# Minibinder mutations against a Roseivivax marinus transcription activator

The target was the transcription activator, effector binding protein, from Roseivivax marinus.

Target sequence, possibly a single domain: MDLTLRHQPTQPYLALPVVCPWDAVAIATSVSAAFADLARRLASTGITPEGPPVAIYHRMDSGQFRASCARPVSEEDAEAAPDGLQVGVLPGGEVARMLHVGTYDRLPETHHALDTALRAEGREPGQPVWEVYLDDPARVPADRLRTEVVRPVGAAPATHTKNAT

Starting minibinder: MSEEEKKFLDEYEEKLDELRRDLNHLEDDLFYFQWYKVLNGKNKPEVKKFIKKGYEAIEKGNKFVKSQKKLVKELKK

Predicted complex (target, then binder):
């Protein structure tokens, strides 16, 4: 899958956290429950998300799996966020993107490929990394699910961007 | 400080930045490895130990880099 770079604006989001053991069943159950709970909370408060579900990985932790299960929202809705929801902003500026087509259990391969391709171009992968779920798994066969892996691009290494003074 | 001392410290700091980037890359790769092993039912005890030891080593490397960059800053005063 090809690396694509683009510029994007900041994107406010509302989210619920997932913290669970590093276990395939625990991860799937917790993530599914978080997105379902988020959908109910947004519907009950009249908030219409501006885009597909997003999983955001803020920090690596060998002890526990962590993610924010999020929906993009307007700036107005983020400012008036219901109690109990996390409010955040996906960073604006240059981002690296790679489309994953297939089952979710292979997403780590796409994350690795994105980072490898970005570094091969002399660019540093930034934080956070996130996944955009473009298809509903209840409606699309697993081998055709589209998931976009996205990561901000950090400053180029000093040897390429440092002024000659 | 002399121009040559400044050049040495700049080059040393550049190497520390390279090491920090390499440690970040290893941390990301270790995370993807863990994630893959978990999702595919392959996160056995020996894999868990490898992952834990890897994160511990990366943390020590990050502390080394932070300490050395602080000392470089002090020498450049």
């Amino acid at each position: 899958m090809d690396l694509t770079l683009r510029h994007q604006p900041t994107q406010p989001y509302l989210a619920l956290p997932v913290v669970c053991p590093w276990d395939a069943v625990a991860i799937a159950t917790s993530v599914s429950a978080a997105f379902a709970d988020l959908a109910r909370r947004l519907a009950s408060t009249g908030i219409t998300p501006e885009g597909p579900p997003v999983a955001i990985y803020h920090r690596m932790d060998s002890g526990q799996f962590r993610a924010s299960c999020a929906r993009p929202v307007s700036e107005e809705d983020a400012e008036a966020a219901p109690d109990g929801l996390q409010v955040g902003v996906l960073p604006g500026g240059e981002v690296a993107r790679m489309l994953h087509v297939g089952t979710y259990d292979r997403l780590p391969e796409t994350h690795h490929a994105l980072d490898t391709a970005l570094r091969a171009e002399g660019r540093e992968p930034g934080q956070p990394v996130w996944e955009v779920y473009l298809d509903d798994p209840a409606r699309v066969p697993a081998d055709r699910l589209r998931t976009e892996v996205v990561r901000p691009v950090g400053a180029a290494p000093a040897t390429h961007t440092k002024n000659a003074t | 400080m002399s121009e040559e001392e400044k050049k040495f410290l700049d080059e040393y700091e550049e190497k520390l930045d390279e090491l920090r980037r390499d440690l970040n890359h290893l941390e990301d790769d270790l995370f993807y490895f863990q994630w893959y092993k978990v999702l595919n039912g392959k996160n056995k005890p020996e894999v868990k130990k490898f992952i834990k030891k890897g994160y511990e080593a990366i943390e020590k490397g990050n502390k080394f880099v932070k300490s050395q960059k602080k000392l470089v800053k002090e020498l450049k005063k």

All structures and binding effects described here were predicted, and none was measured.

Step 1. Predicted binding to the target improved under Y32W, which became the running best. In binder helix 1, Y32 had rested against target H111, H112 and D115 and hydrogen-bonded to D115 and R151. Tryptophan gave up the R151 bond, kept the D115 bond and both histidines, and reached target P108 and V129. Its larger ring probably covered more nonpolar surface while still offering a hydrogen-bond donor.

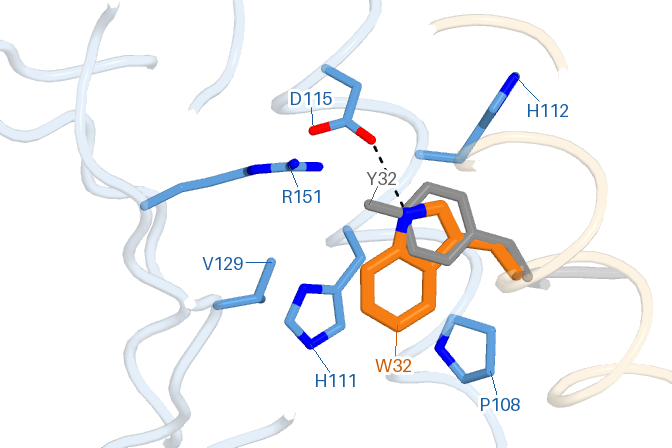
Y32W, with the old side chain in gray, the new one in orange, and target residues including P108, D115 and V129 in blue. Only one of the repeated predictions is pictured each time, with dashes for its possible hydrogen bonds; the text follows the consensus of the predictions, so the two can differ.

Step 2. E27A+F31Q+Y55F was expected to improve binding, and all three mutations were carried forward. Binder A27 stayed against target R59 without the former salt bridge. Binder Q31 traded contact with target W22 for a hydrogen bond to the M60 backbone. In helix 2, where Y55 had lacked a stable partner, F55 settled against target M60, D61 and S62. A closer fit to this loop may explain the gain, though no mutation was tested alone.

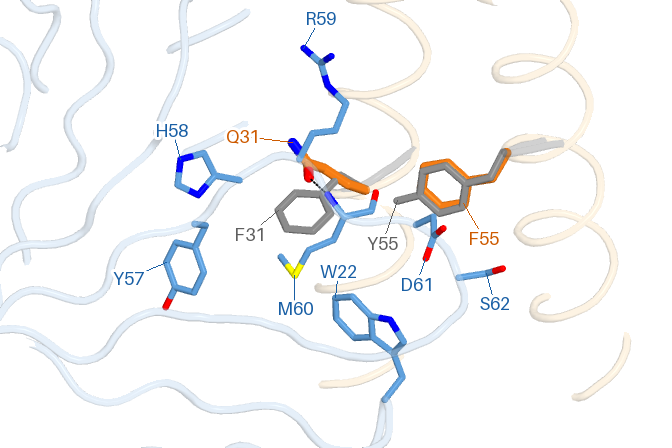
F31Q and Y55F beside target W22 and the stretch from Y57 to S62.

Step 3. Once Q34E+F55Y was introduced, the modelled interaction weakened, and the pair was dropped. Binder E34 still touched target W22 but lost the hydrogen bond to the D61 backbone, plausibly because glutamate lacks the amide donor of glutamine. Restoring tyrosine at binder position 55 undid its contacts with target M60, D61 and S62.

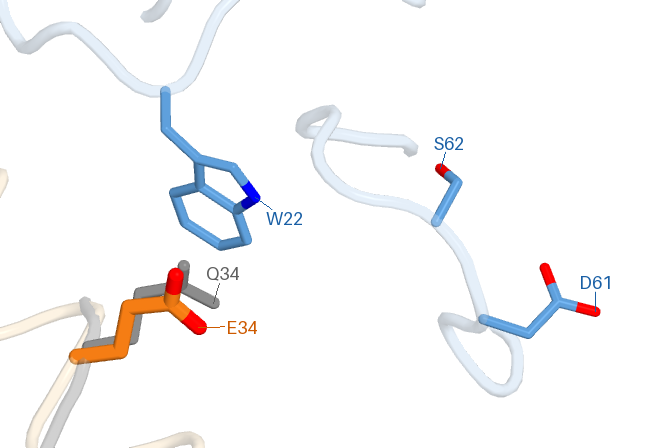
Q34E beside target W22, D61 and S62.

Step 4. Variant D29N+Q31Y roughly matched the running best in predicted affinity and was not kept. Binder N29 lost a salt bridge to target R119 and only grazed H112. Binder Y31 replaced a backbone hydrogen bond with packing against target W22 and M60. Nearby, binder N24 gained a bond to target E124 as binder H25 lost one, so gains and losses may have cancelled.

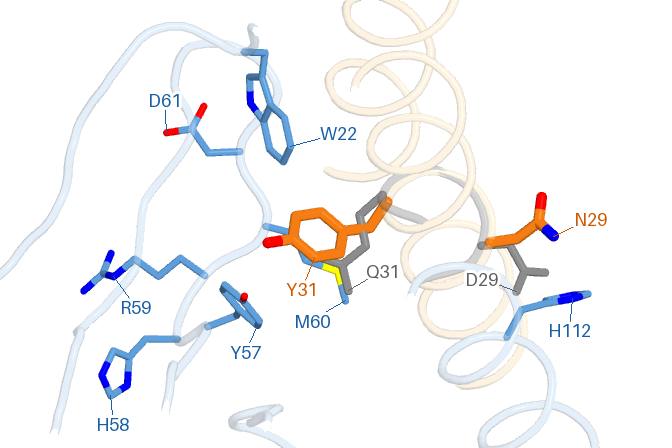
Q31Y and D29N with target W22, M60 and H112.

Step 5. Computed binding improved under A27Y+D29L, giving a new running best. Binder Y27 kept the contact with target R59 and added a hydrogen bond to the M60 backbone. Binder L29 exchanged the salt bridge with target R119 for packing against H112, and binder Q31 now reached target W22. Together these apparently outweighed the lost bridge and the hydrogen bonds shed by binder H25.

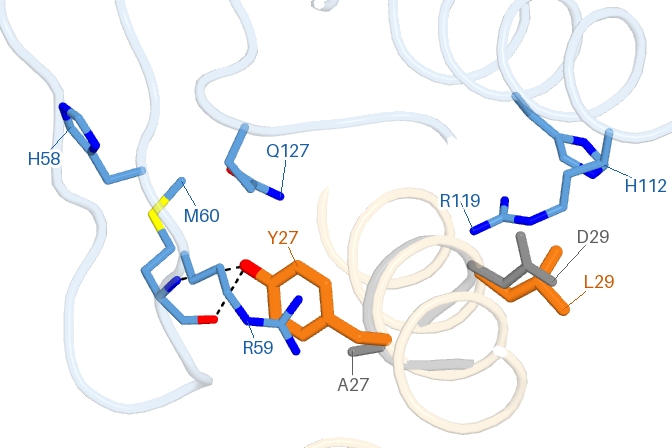
A27Y and D29L with target R59, M60, H112 and R119.

Step 6. Q34E+F55Y, retried on this background, was expected to weaken binding and was set aside. Binder E34 lost target S62 and the D61 backbone bond, while binder Y55 made no lasting contact. Binder Q31 also let go of target W22 and M60. As in step 3, the pair seemed to loosen the hold on this loop.

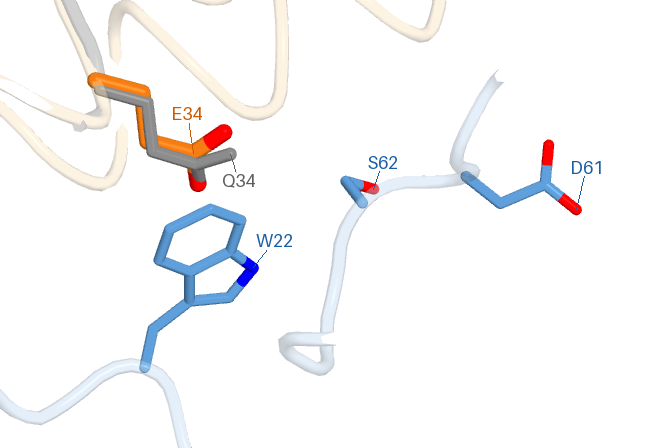
Q34E shown against target W22, D61 and S62.

Step 7. Once D28E+F55M+I58V was introduced, the predicted interaction weakened sharply, and the running best stood. Binder E28 retained the salt bridges to target R119 and R151, and binder V58, like isoleucine, only brushed target R59. Binder M55 kept target S62 but lost D61, and binder Q31 lost its backbone bond to target M60. These modest changes did not readily explain so large a drop.

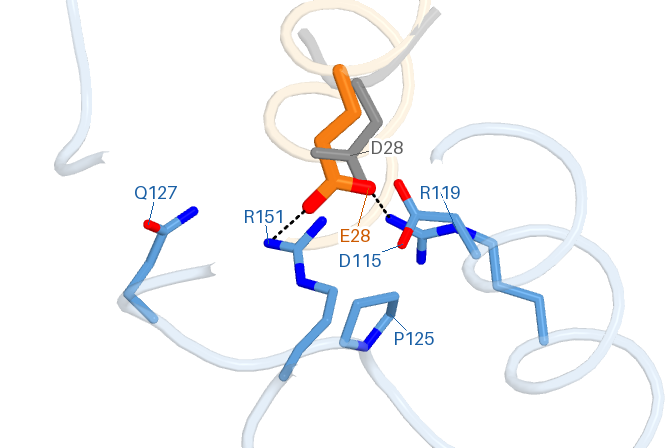
D28E among target D115, R119 and R151.

Step 8. Variant Y36E+V38Y+L39M had lower predicted affinity than the running best and was discarded. Near the end of helix 1, binder E36 still met target P108, while binder Y38 kept target W22 but lost D23. Binder M39 lay against target A24 and I27, whereas leucine had covered D105 and P108. Binder Q31 lost its contacts too, and the cost could not be assigned to one mutation.

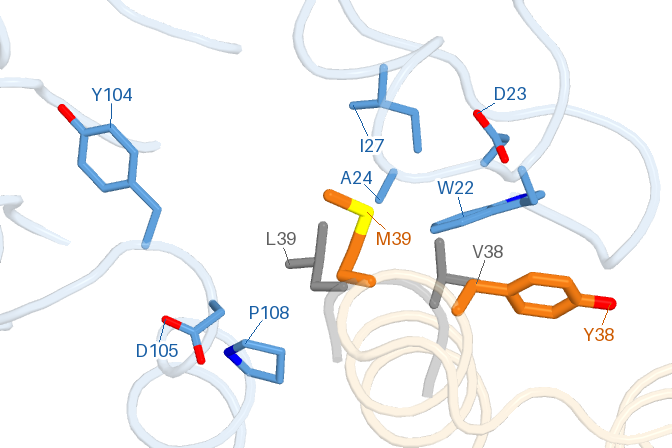
L39M and V38Y with target W22, D23, A24, I27, D105 and P108.

Step 9. Modelled binding was impaired under H25Y+V38Y, so neither was kept. Binder Y25 lay against target R119 as histidine had. Binder Y38 again lost target D23, and binder Q31 and W35 both lost hold of target M60. Since both variants containing V38Y fared worse, a bulky ring may fit poorly beside target W22, although it was never tested alone.

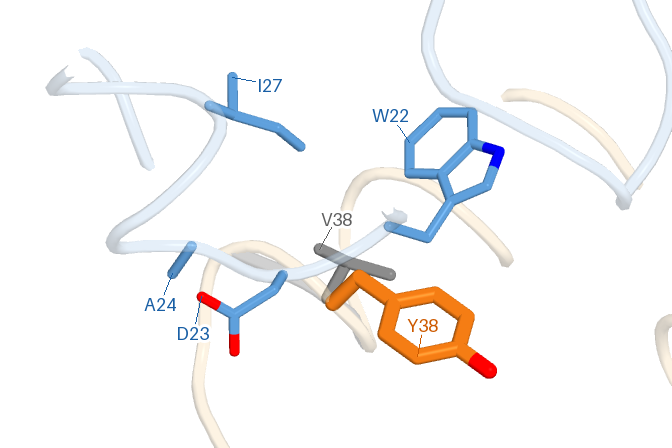
V38Y beside target W22, D23, A24 and I27.

Step 10. Q34E+Y36I+K52T was expected to weaken binding and was not adopted. Binder E34 once more lost target S62 and the D61 backbone bond. Binder I36 preserved the contact with target P108, and binder T52 gave up only a marginal touch on target S62. Binder Q31 and N40 also lost their bonds to the target backbone. This decline without F55Y added to the suspicion that glutamate was unsuited to a site next to the acidic target D61.

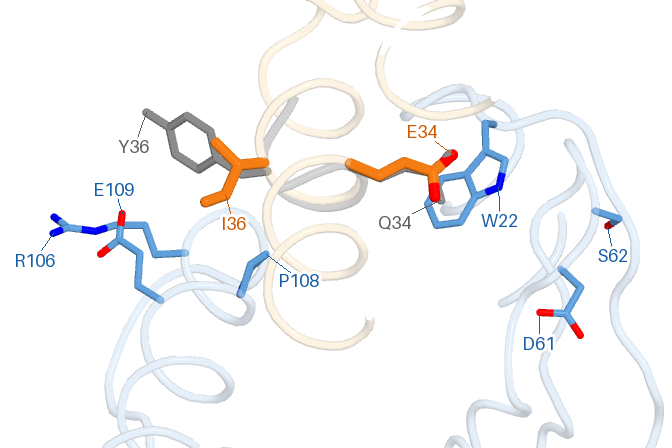
Q34E and Y36I with target W22, D61, S62 and P108.

Step 11. Once R21W+D28R was introduced, the computed interaction weakened greatly, and both were rejected. Binder W21 extended beyond target E124 to R119, A156, P157 and H160. Binder R28 formed a salt bridge with target D115 but placed a positive charge beside R119 and R151, the former partners of aspartate. Binder W32 also lost its bond to target D115. Charge repulsion was a likely cause, and the broader contact at position 21 did not rescue the variant.

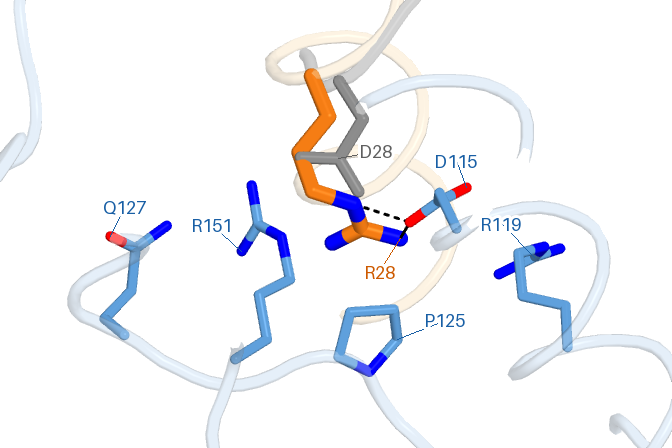
D28R among target D115, R119, P125 and R151.

Step 12. Variant D28F+F55E fell below the running best in predicted affinity and was dropped. Binder F28 leaned on target Q127 and R151, but its uncharged ring could form neither salt bridge. Binder E55 stayed against target D61 and S62 and added hydrogen bonds to S62. These apparently did not make up for the missing bridges, or for binder N24 and Y27 losing target R59.

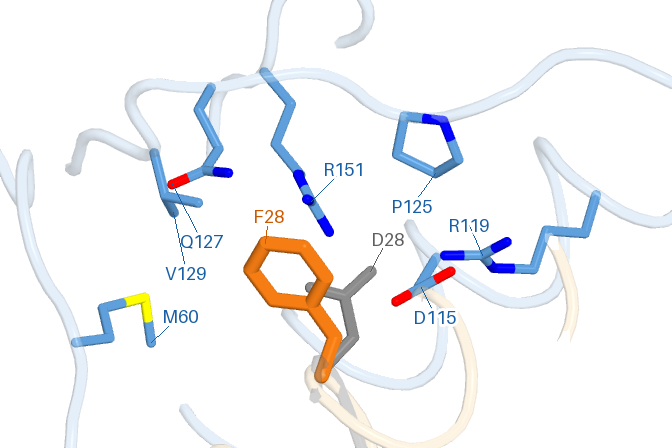
D28F near target R119, Q127 and R151.

Step 13. Predicted binding was severely impaired under L29Y+W32S+L39W, leaving the running best unchanged. Binder Y29 still met target H112, and binder W39 kept target D105 and P108 while adding A24. Binder S32, however, only skimmed target P108 and H112, losing H111, V129 and the D115 bond. Removal of the large ring was the most plausible cause, though it was not isolated.

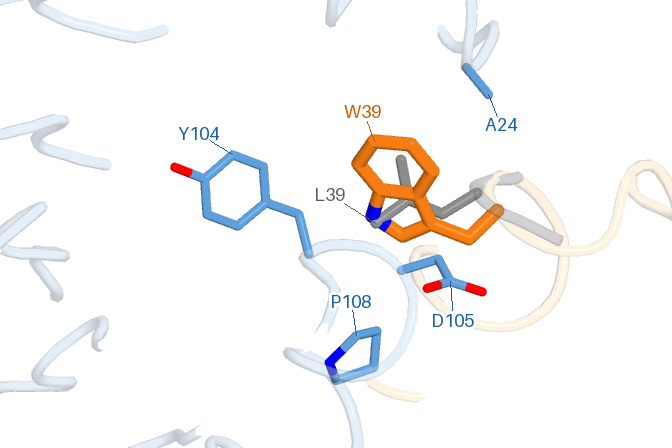
L39W beside target A24, Y104, D105 and P108.

Step 14. Y27H+W32Y+K52A was expected to weaken binding and was not carried forward. Binder H27 reproduced the contacts of tyrosine with target R59 and M60, and binder position 52 remained peripheral. Binder Y32 regained its bond to target R151 but lost P108 and V129. This mirrored step 1 and supported a preference for the wider reach of tryptophan.

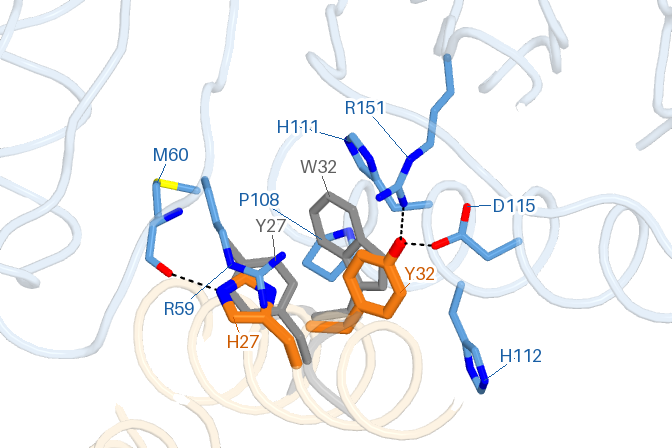
W32Y and Y27H with target R59, M60, P108, D115 and R151.

Step 15. Once Y27E+Q31A+Q34I was introduced, the modelled interaction became far weaker, and the set was discarded. Binder E27 had no stable contact, while binder A31 touched only target M60 and binder I34 only target W22. All three hydrogen bonds from these positions to the backbone of target M60 and D61 disappeared, suggesting that they mattered as a group.

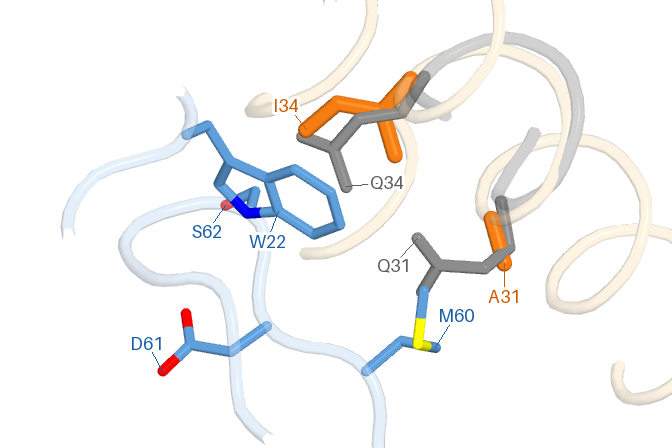
Q34I and Q31A beside target W22, M60, D61 and S62.

Step 16. Variant H25F+L29I showed decreased predicted affinity, so the running best was retained. Binder F25 rested on target R119 much as histidine had, but binder I29 scarcely reached target H112. Isoleucine branches closer to the backbone than leucine and may have fitted less well there. Farther along the helix, binder W35 lost target M60 and binder N40 lost its bond to target D105, for no evident reason.

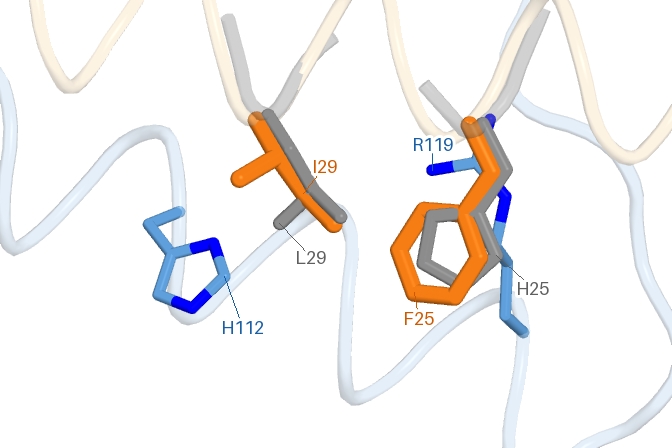
H25F and L29I beside target H112 and R119.

Step 17. Computed binding was impaired under D28Y, and aspartate was kept. Binder Y28 hydrogen-bonded to target Q127 and lay against Q127, V129 and R151, but both salt bridges were gone. Binder Q31 also exchanged its bond to target M60 for simple packing. This single mutation gave the clearest sign that added packing probably could not replace the negative charge.

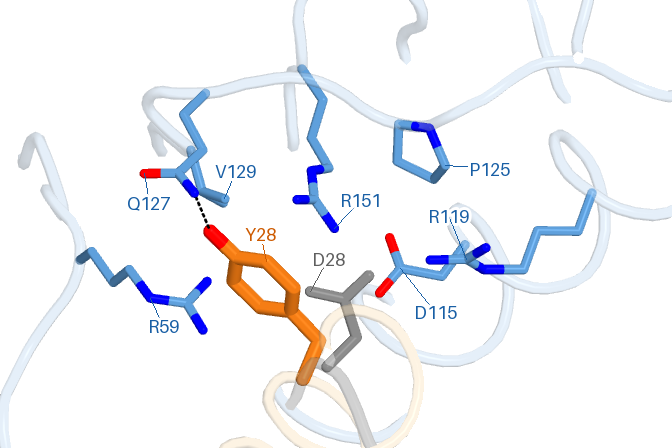
D28Y among target R119, Q127, V129 and R151.

The best design overall came from step 5. It carried E27Y+D29L+F31Q+Y32W+Y55F relative to the start and was predicted to bind far better, with a confidently modelled interface.

Final minibinder: MSEEEKKFLDEYEEKLDELRRDLNHLYDLLQWFQWYKVLNGKNKPEVKKFIKKGFEAIEKGNKFVKSQKKLVKELKK

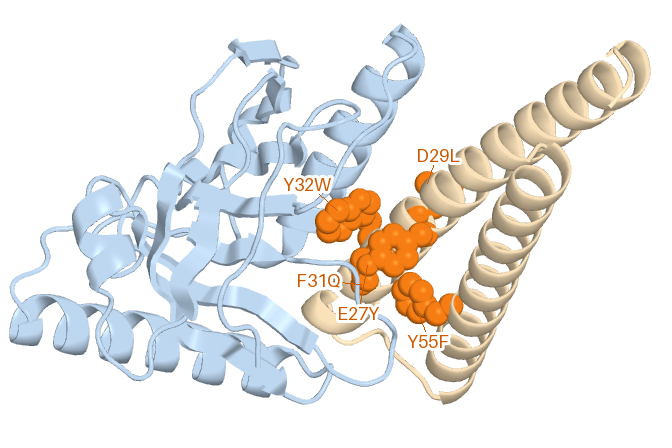
The final complex, with the target in pale blue, the binder in pale orange and the side chains that differ from the start as orange spheres.

The predictions favored an interface carried mainly by binder helix 1. The best-supported choices were tryptophan at position 32, spanning target P108, H111, H112 and V129 while bonding to D115, and aspartate at 28, pairing with target R119 and R151. Along the target loop from R59 to S62, they favored side chains able to hydrogen-bond to the backbone (binder Y27, Q31 and Q34), backed by the nonpolar ring of F55 from helix 2. They also favored aliphatic binder residues: L29 against target H112, V38 against target W22 and D23, and L39 against target D105 and P108. These loop and aliphatic preferences came from combined mutations and were less certain, and one variant with tyrosine at 31 was tolerated. Binder W35 contacted target W22, Y57, M60, F65 and P108 but was never varied.

The predictions argued against shrinking binder position 32 and against a positive or aromatic residue at 28, where even glutamate appeared only in a much poorer variant. Combinations containing Q34E or V38Y, replacing F55, or removing the backbone hydrogen bonds from 27, 31 and 34 together were also disfavored.